User: The target is a winged helix-turn-helix domain-containing protein from a Deltaproteobacteria bacterium.

Target sequence: MNLKRAILLEYRRVHDASPAAPYLHARDGLAARLGVAYEALAAHVKELEQGRFLHWKAQDLYKLSPRGLRVTADPTELEREFPEE

Starting antibody Fv, numbered sequentially along its heavy (H:) and light (L:) chains: VH: EVQLVQSGAEVKKPGSSVKVSCKASGGSLRNYADSWVRQAPGQGLEWMGVIISFLGLTNYAQKFQGRVTITADESTSTAYMELSSLRSEDTAVYYCARIDLDGDSNSAFDYWGQGTLVTVSS VL: NFMLTQPHSVSESPGKTVTISCTRSSGKIRPHSLQWYQQRPGSAPTTVIYDGSKRQSGVPDRFSGSIDSSSNSASLTISGLKTEDEADYYCQSYDDDVNVDVFGGGTKLTVL

Predicted complex (target, then binder):
Amino acid sequence: MNLKRAILLEYRRVHDASPAAPYLHARDGLAARLGVAYEALAAHVKELEQGRFLHWKAQDLYKLSPRGLRVTADPTELEREFPEE
Amino acid sequence: EVQLVQSGAEVKKPGSSVKVSCKASGGSLRNYADSWVRQAPGQGLEWMGVIISFLGLTNYAQKFQGRVTITADESTSTAYMELSSLRSEDTAVYYCARIDLDGDSNSAFDYWGQGTLVTVSS
Amino acid sequence: NFMLTQPHSVSESPGKTVTISCTRSSGKIRPHSLQWYQQRPGSAPTTVIYDGSKRQSGVPDRFSGSIDSSSNSASLTISGLKTEDEADYYCQSYDDDVNVDVFGGGTKLTVL
Repeated sequence: MNLKRAILLEYRRVHDASPAAPYLHARDGLAARLGVAYEALAAHVKELEQGRFLHWKAQDLYKLSPRGLRVTADPTELEREFPEE
Repeated sequence: EVQLVQSGAEVKKPGSSVKVSCKASGGSLRNYADSWVRQAPGQGLEWMGVIISFLGLTNYAQKFQGRVTITADESTSTAYMELSSLRSEDTAVYYCARIDLDGDSNSAFDYWGQGTLVTVSS
Repeated sequence: NFMLTQPHSVSESPGKTVTISCTRSSGKIRPHSLQWYQQRPGSAPTTVIYDGSKRQSGVPDRFSGSIDSSSNSASLTISGLKTEDEADYYCQSYDDDVNVDVFGGGTKLTVL
């Protein structure tokens, strides 16, 4: 299971459901949606932000970056960058 | 352009409470976070807490937990910070600072109020 | 829980270059979570650098920010110093372990 892929796809779902406010808290919101403790996600979220796939906005609130939007919109790019395994 | 205008200076006695307001005008931003930051005379900036009202989120620095309450009234575009059980050490200029969540900046306080001096003396 | 340590003061002559450091005490510095603010006496702070190295609108290009992962620090560099650069400078970052924003202690810049 590629947690970075799962994280990005969850932020894509948030973006699609609420394009005017595409933000999600990583500590509570993301963890609850994935059914995974935040401690297991924290390093992955920070690495995705450092790679500019996520934009950190305030507190633990993130949204997809332009790069994250492009990768999650293209199944070929998503598989190349974040394969299921 | 957003402007943050804070309520006027206050003189308070120890043990009382103060509530400082921060009214936003101009701009049409709906996705923002409002923090409160204080600065004691001759000292540095100290973060107190944040409200992200469209998500119903508040968070406070441990030092102020139990004494600070941050609220917002979206109908008047006003945020509030209430600090209770005031001590002389709470004498400071209190700033509201806003993060534009729709902007390019990561967690930068894009807009600051003018500051509100709160003096706690007997 | 980390602290951001800055020198208490720095000084340099007009036209020269100064660098103000900001060192994170524990945990790895996050390059896209590091801001710099300028505060003139009697005024509210204003953003100079955000996202580690990006200049806020209206800030001259003689202001620059950088991150050094090996020393776990950030730097604000001001070249071509002008007397109007005399101010207090604060770095700031977010501590996701305790959900708080952290300011450095501040640096007083004197332009002699």

Model: None of these binders has been made or tested, so all structures and outcomes are predictions.

User: The first candidate mutates L: histidine 32 to lysine. In CDR-L1, the histidine lies against target Glu49, Gln50 and Arg52, hydrogen bonding to Arg52 and the Glu49 backbone. What happens?

Model: It ranks higher than the start and becomes the incumbent. L:Lys32 forms a salt bridge with target Glu49 and rests on target Trp56. The heavy chain's contacts shift too, with gains at target Ala58 and Leu61 and losses at Lys57. Pairing a positive charge with the glutamate probably outweighs the lost hydrogen bonds.

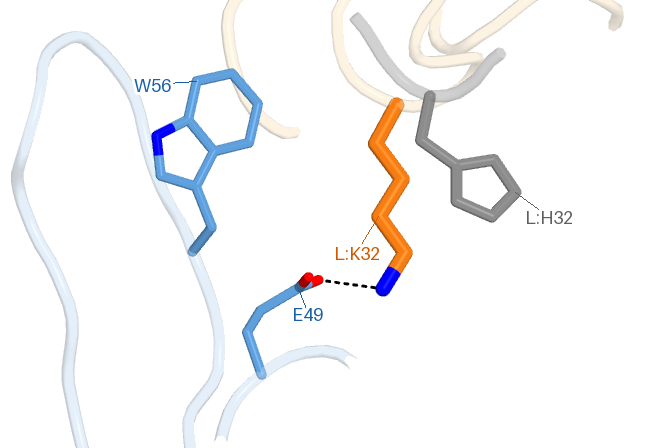
L: histidine 32 to lysine near target Glu49 and Trp56, with the old binder overlaid on the new pose, the old side chain gray, the new one orange and target residues blue. Dashes in these pictures mark polar contacts in a single prediction; the description keeps to bonds found in a majority of the models.

User: H:Leu57 in CDR-H2 touches target His25. What about H: leucine 57 to isoleucine?

Model: Predicted binding is unchanged, and the incumbent stays. Isoleucine meets the same histidine, so moving the branch point of this hydrophobic side chain seems to matter little.

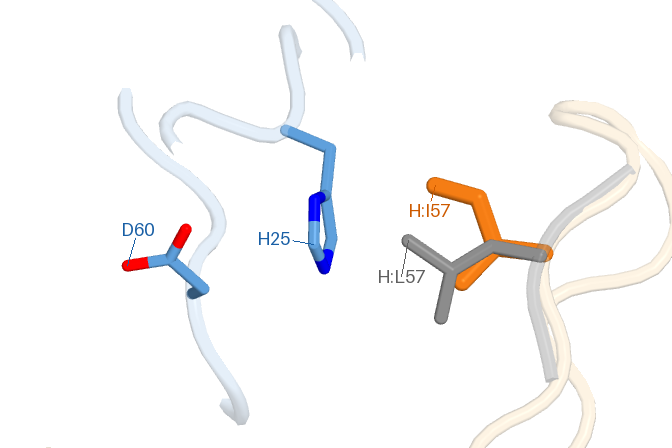
H: leucine 57 to isoleucine, beside target His25 and Asp60.

User: In CDR-H3, H:Ser107 sits against target Trp56 and Ala58. How does H: serine 107 to valine fare?

Model: It ranks lower and is dropped. Valine keeps both contacts and adds a backbone hydrogen bond with target Lys57, but L:Lys32 loses touch with target Trp56. A branched side chain may crowd the space around the tryptophan.

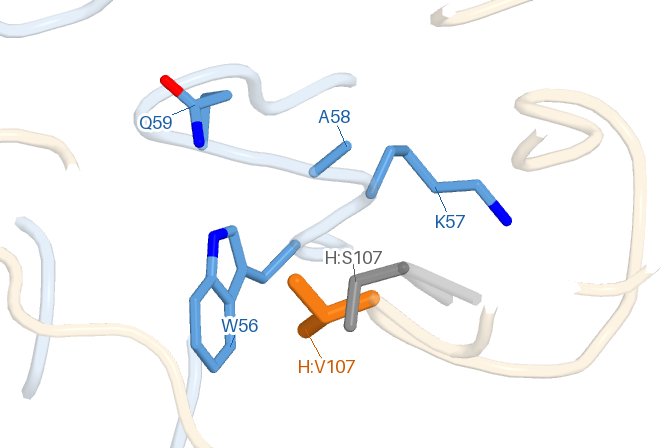
H: serine 107 to valine, with target Trp56, Lys57, Ala58 and Gln59.

User: L:Ser33 in CDR-L1 also touches target Trp56. What does L: serine 33 to arginine do?

Model: Predicted binding is improved, making this the incumbent. L:Arg33 stays against the tryptophan and takes over the salt bridge to target Glu49 from L:Lys32. H:Ser107 and L:Tyr94 gain hydrogen bonds to the target backbone, while H:Ser105 and H:Asn106 lose bonds to the target. Arginine likely suits the site because it can lie along an aromatic ring and still reach the acid.

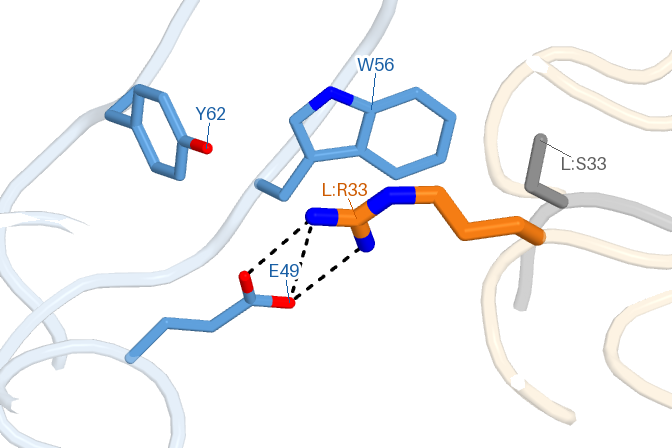
L: serine 33 to arginine, with target Glu49, Trp56 and Tyr62.

User: H:Asp102 in CDR-H3 hydrogen bonds to target Tyr23. What follows from H: aspartate 102 to histidine?

Model: The mutation is expected to hurt, so it is not kept. Histidine loses that bond and only grazes target Lys57. Although a few contacts appear elsewhere, H:Asn31 lets go of target Ala20, Ala21 and Tyr23. This suggests that the aspartate helps hold that target loop against the heavy chain.

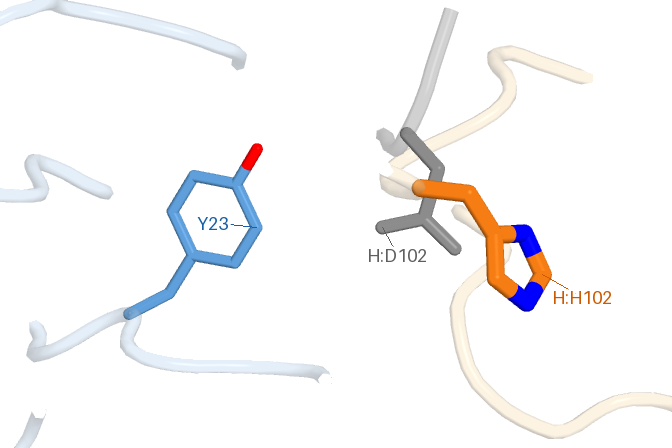
H: aspartate 102 to histidine, near target Tyr23.

User: H:Ser107 now has a backbone bond with target Lys57 as well as its contacts with Trp56 and Ala58. What about H: serine 107 to methionine?

Model: This candidate ranks lower, and the incumbent stands. Methionine preserves those interactions, but L:Asp101 loses its hydrogen bond to target Gln59. As with valine, extra bulk may disturb the neighboring light chain.

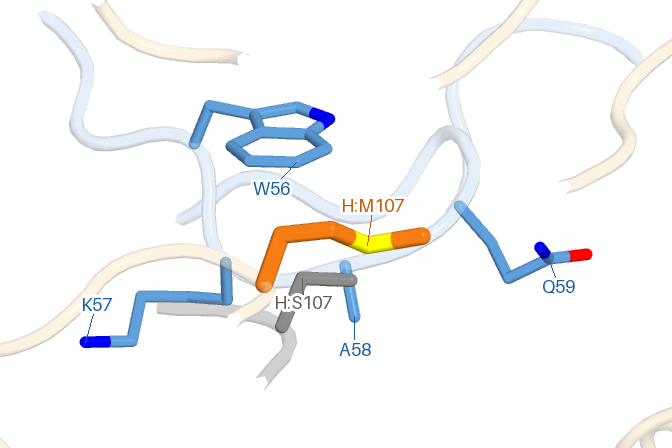
H: serine 107 to methionine, with target Trp56, Lys57, Ala58 and Gln59.

User: Starting from the same serine contacts, how does H: serine 107 to glycine compare?

Model: It is predicted to be helpful and is carried forward. Glycine gives up the packing against target Trp56 and Ala58 but retains the backbone bond with target Lys57, to which H:Asn106 now also hydrogen bonds. With both larger residues ranking lower, the likely explanation is that having no side chain lets the loop settle against the target strand.

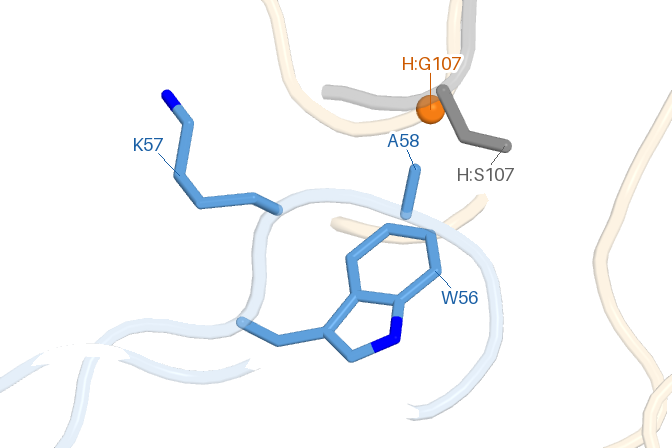
H: serine 107 to glycine, beside target Trp56, Lys57 and Ala58.

User: H:Asn31 in CDR-H1 hydrogen bonds to the backbone of target Ala20 and lies against Ala21 and Tyr23. What is the effect of H: asparagine 31 to glutamate?

Model: Predicted binding is reduced, so asparagine stays. Glutamate makes only glancing contact with target Ala20. An asparagine amide can donate a hydrogen bond to a backbone carbonyl, whereas a carboxylate cannot, which plausibly explains the loss.

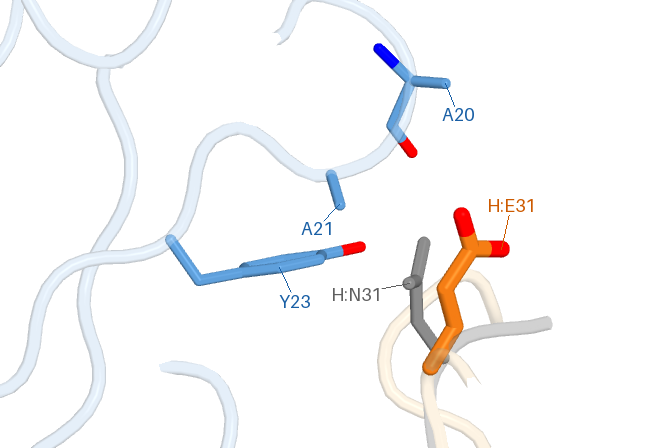
H: asparagine 31 to glutamate, with target Ala20, Ala21 and Tyr23.

User: In CDR-L3, L:Asn99 rests against target Arg27. What about L: asparagine 99 to glutamine?

Model: It ranks about level with the incumbent, which remains in place. Glutamine touches the same arginine, while hydrogen bonds elsewhere are both gained and lost. The longer amide appears to offer no net advantage.

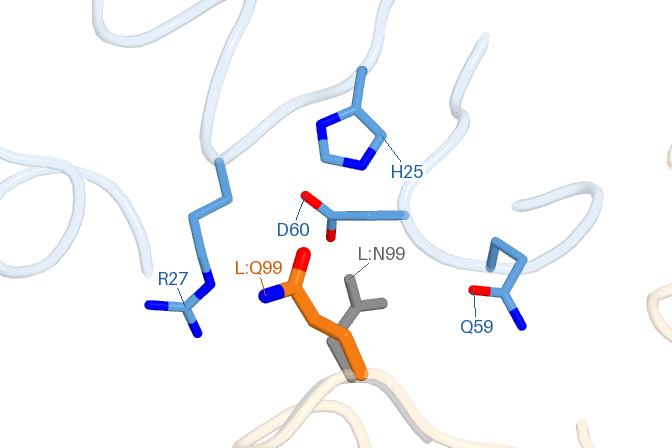
L: asparagine 99 to glutamine, near target His25, Arg27, Gln59 and Asp60.

User: Returning to H:Asp102 and its hydrogen bond with target Tyr23, how does H: aspartate 102 to valine do?

Model: It ranks far lower and is discarded. Valine merely brushes target Ala20 and Lys57, and its side chain cannot bond to the tyrosine hydroxyl. H:Asn31 again loses its hold on the target loop, supporting an anchoring role for the aspartate. The contacts do not show why valine costs more than histidine.

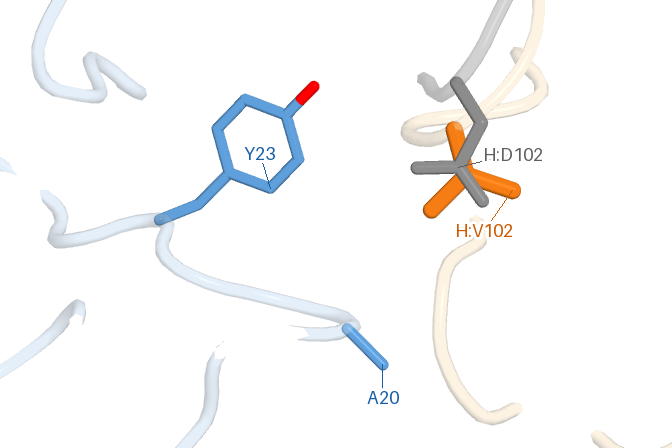
H: aspartate 102 to valine, with target Ala20 and Tyr23.

User: What if the residue against target Arg27 becomes aromatic, with L: asparagine 99 to tryptophan?

Model: That is predicted to be harmless, but it does not displace the incumbent. Tryptophan spreads across target Arg27, Tyr38 and Asp60, while the backbones of L:Asp96 and L:Asp97 lose their hydrogen bonds to that arginine. The gains and losses may cancel.

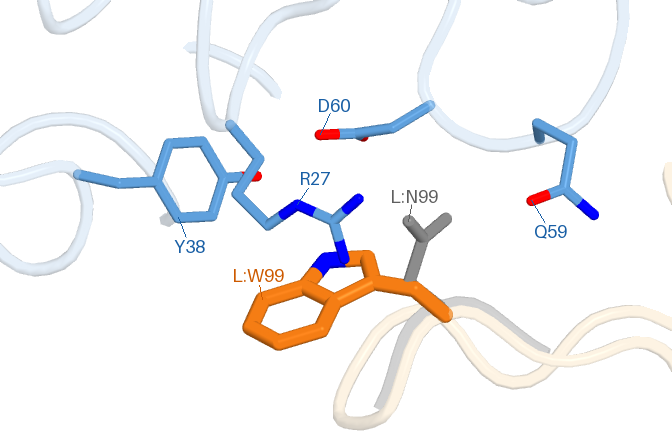
L: asparagine 99 to tryptophan, with target Arg27, Tyr38, Gln59 and Asp60.

User: And a charge at that same contact, with L: asparagine 99 to glutamate?

Model: Predicted binding is essentially unchanged, and asparagine is retained. Glutamate forms a salt bridge with target Arg27 but also comes close to target Asp60. Repulsion from the acid probably offsets attraction to the base.

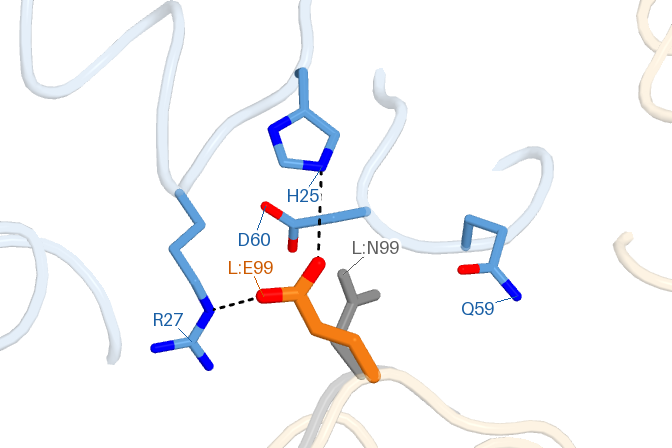
L: asparagine 99 to glutamate, near target His25, Arg27, Gln59 and Asp60.

User: Also in CDR-L3, L:Asp96 bonds through its backbone to target Arg27. What comes of L: aspartate 96 to glutamate?

Model: It is expected neither to help nor to hurt, so the incumbent holds. Glutamate keeps the backbone bond and adds a salt bridge to target Lys46. The cost of desolvating and ordering two flexible side chains may consume what the pairing provides.

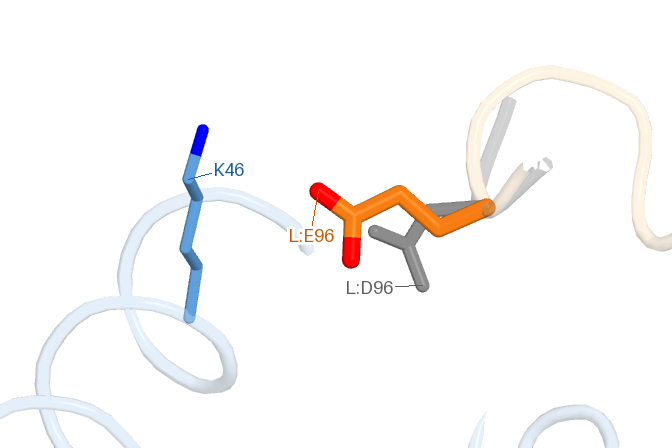
L: aspartate 96 to glutamate, beside target Lys46.

User: H:Leu57 still lies against target His25. How does H: leucine 57 to glutamine rank?

Model: It ranks about the same and is not adopted. Glutamine touches the histidine without hydrogen bonding to it, which suggests that this contact does not require a hydrophobic side chain.

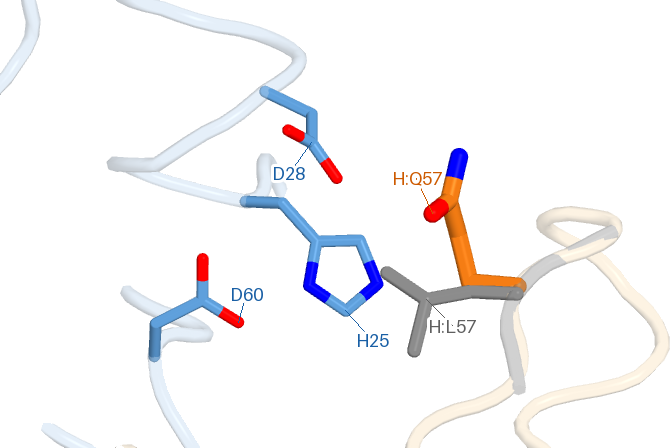
H: leucine 57 to glutamine, with target His25, Asp28 and Asp60.

User: At the same contact with target His25, what about H: leucine 57 to serine?

Model: This candidate ranks higher and takes over as the incumbent. Serine stays against the histidine and adds a hydrogen bond to it. Since glutamine makes no difference, polarity alone seems insufficient, and the short side chain probably places its hydroxyl at a suitable distance.

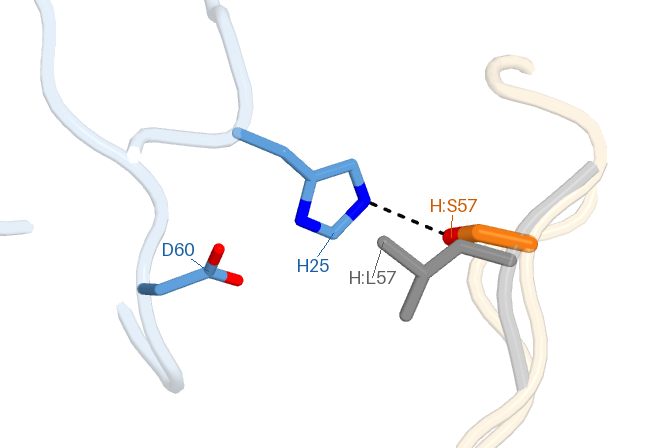
H: leucine 57 to serine, beside target His25 and Asp60.

User: H:Arg30 in CDR-H1 only skims target Ala20. What does H: arginine 30 to tyrosine change?

Model: Predicted binding is unchanged, so arginine stays. Tyrosine finds no consistent contact with the target, and the position seems too peripheral for either residue to contribute much.

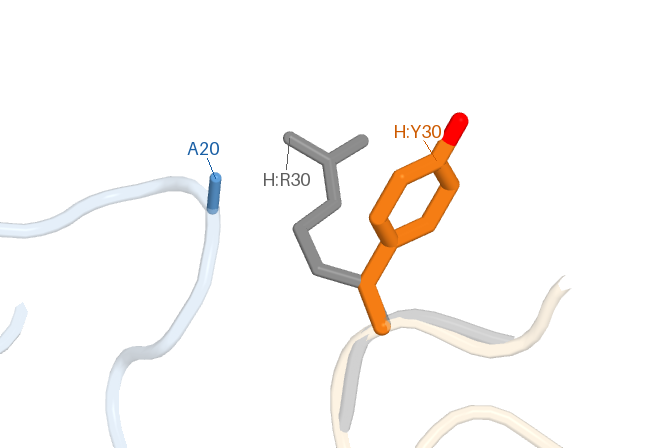
H: arginine 30 to tyrosine, near target Ala20.

User: Which design is the best overall?

Model: It is the incumbent carrying L: histidine 32 to lysine, L: serine 33 to arginine, H: serine 107 to glycine and H: leucine 57 to serine. It ranks far higher than the start, and its interface is predicted with confidence.

Its sequence is: VH: EVQLVQSGAEVKKPGSSVKVSCKASGGSLRNYADSWVRQAPGQGLEWMGVIISFLGSTNYAQKFQGRVTITADESTSTAYMELSSLRSEDTAVYYCARIDLDGDSNGAFDYWGQGTLVTVSS VL: NFMLTQPHSVSESPGKTVTISCTRSSGKIRPKRLQWYQQRPGSAPTTVIYDGSKRQSGVPDRFSGSIDSSSNSASLTISGLKTEDEADYYCQSYDDDVNVDVFGGGTKLTVL

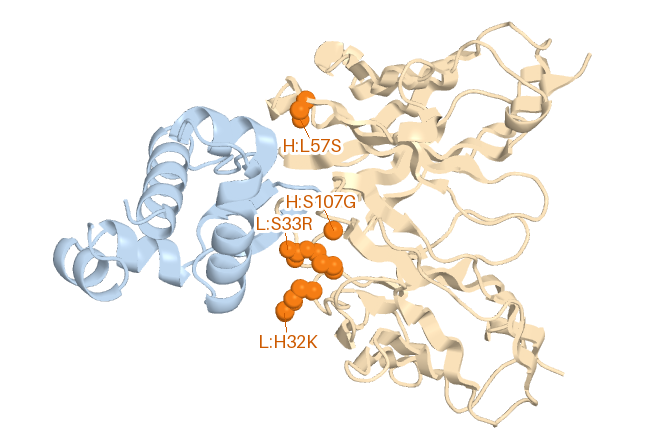
The whole final complex, with the target pale blue, the binder pale orange and the side chains that differ from the start as orange spheres.

User: What does this target want from a binder?

Model: The predictions favor a close fit to the target segment from Trp56 to Leu61. CDR-H3 bonds to target Lys57 through its backbone, with glycine preferred at H:107. H:Ile52, H:Leu55 and H:Leu101 provide hydrophobic packing around target Leu61, while L:Tyr94 lies against target Trp56 and Gln59.

They also favor positive charge in CDR-L1 facing target Glu49. Lysine at L:32 and arginine at L:33 each improve predicted binding, though only the arginine holds a salt bridge when both are present. Along the target loop, they favor short hydrogen-bonding side chains: H:Asn31 for the Ala20 backbone, H:Asp102 for Tyr23 and H:Ser57 for His25.

The predictions argue against bulk at H:107, glutamate at H:31, and histidine or especially valine at H:102. Extra packing or salt bridges at L:96 and L:99 bring no expected gain, so a new contact is best judged alongside nearby charges and the bonds it displaces.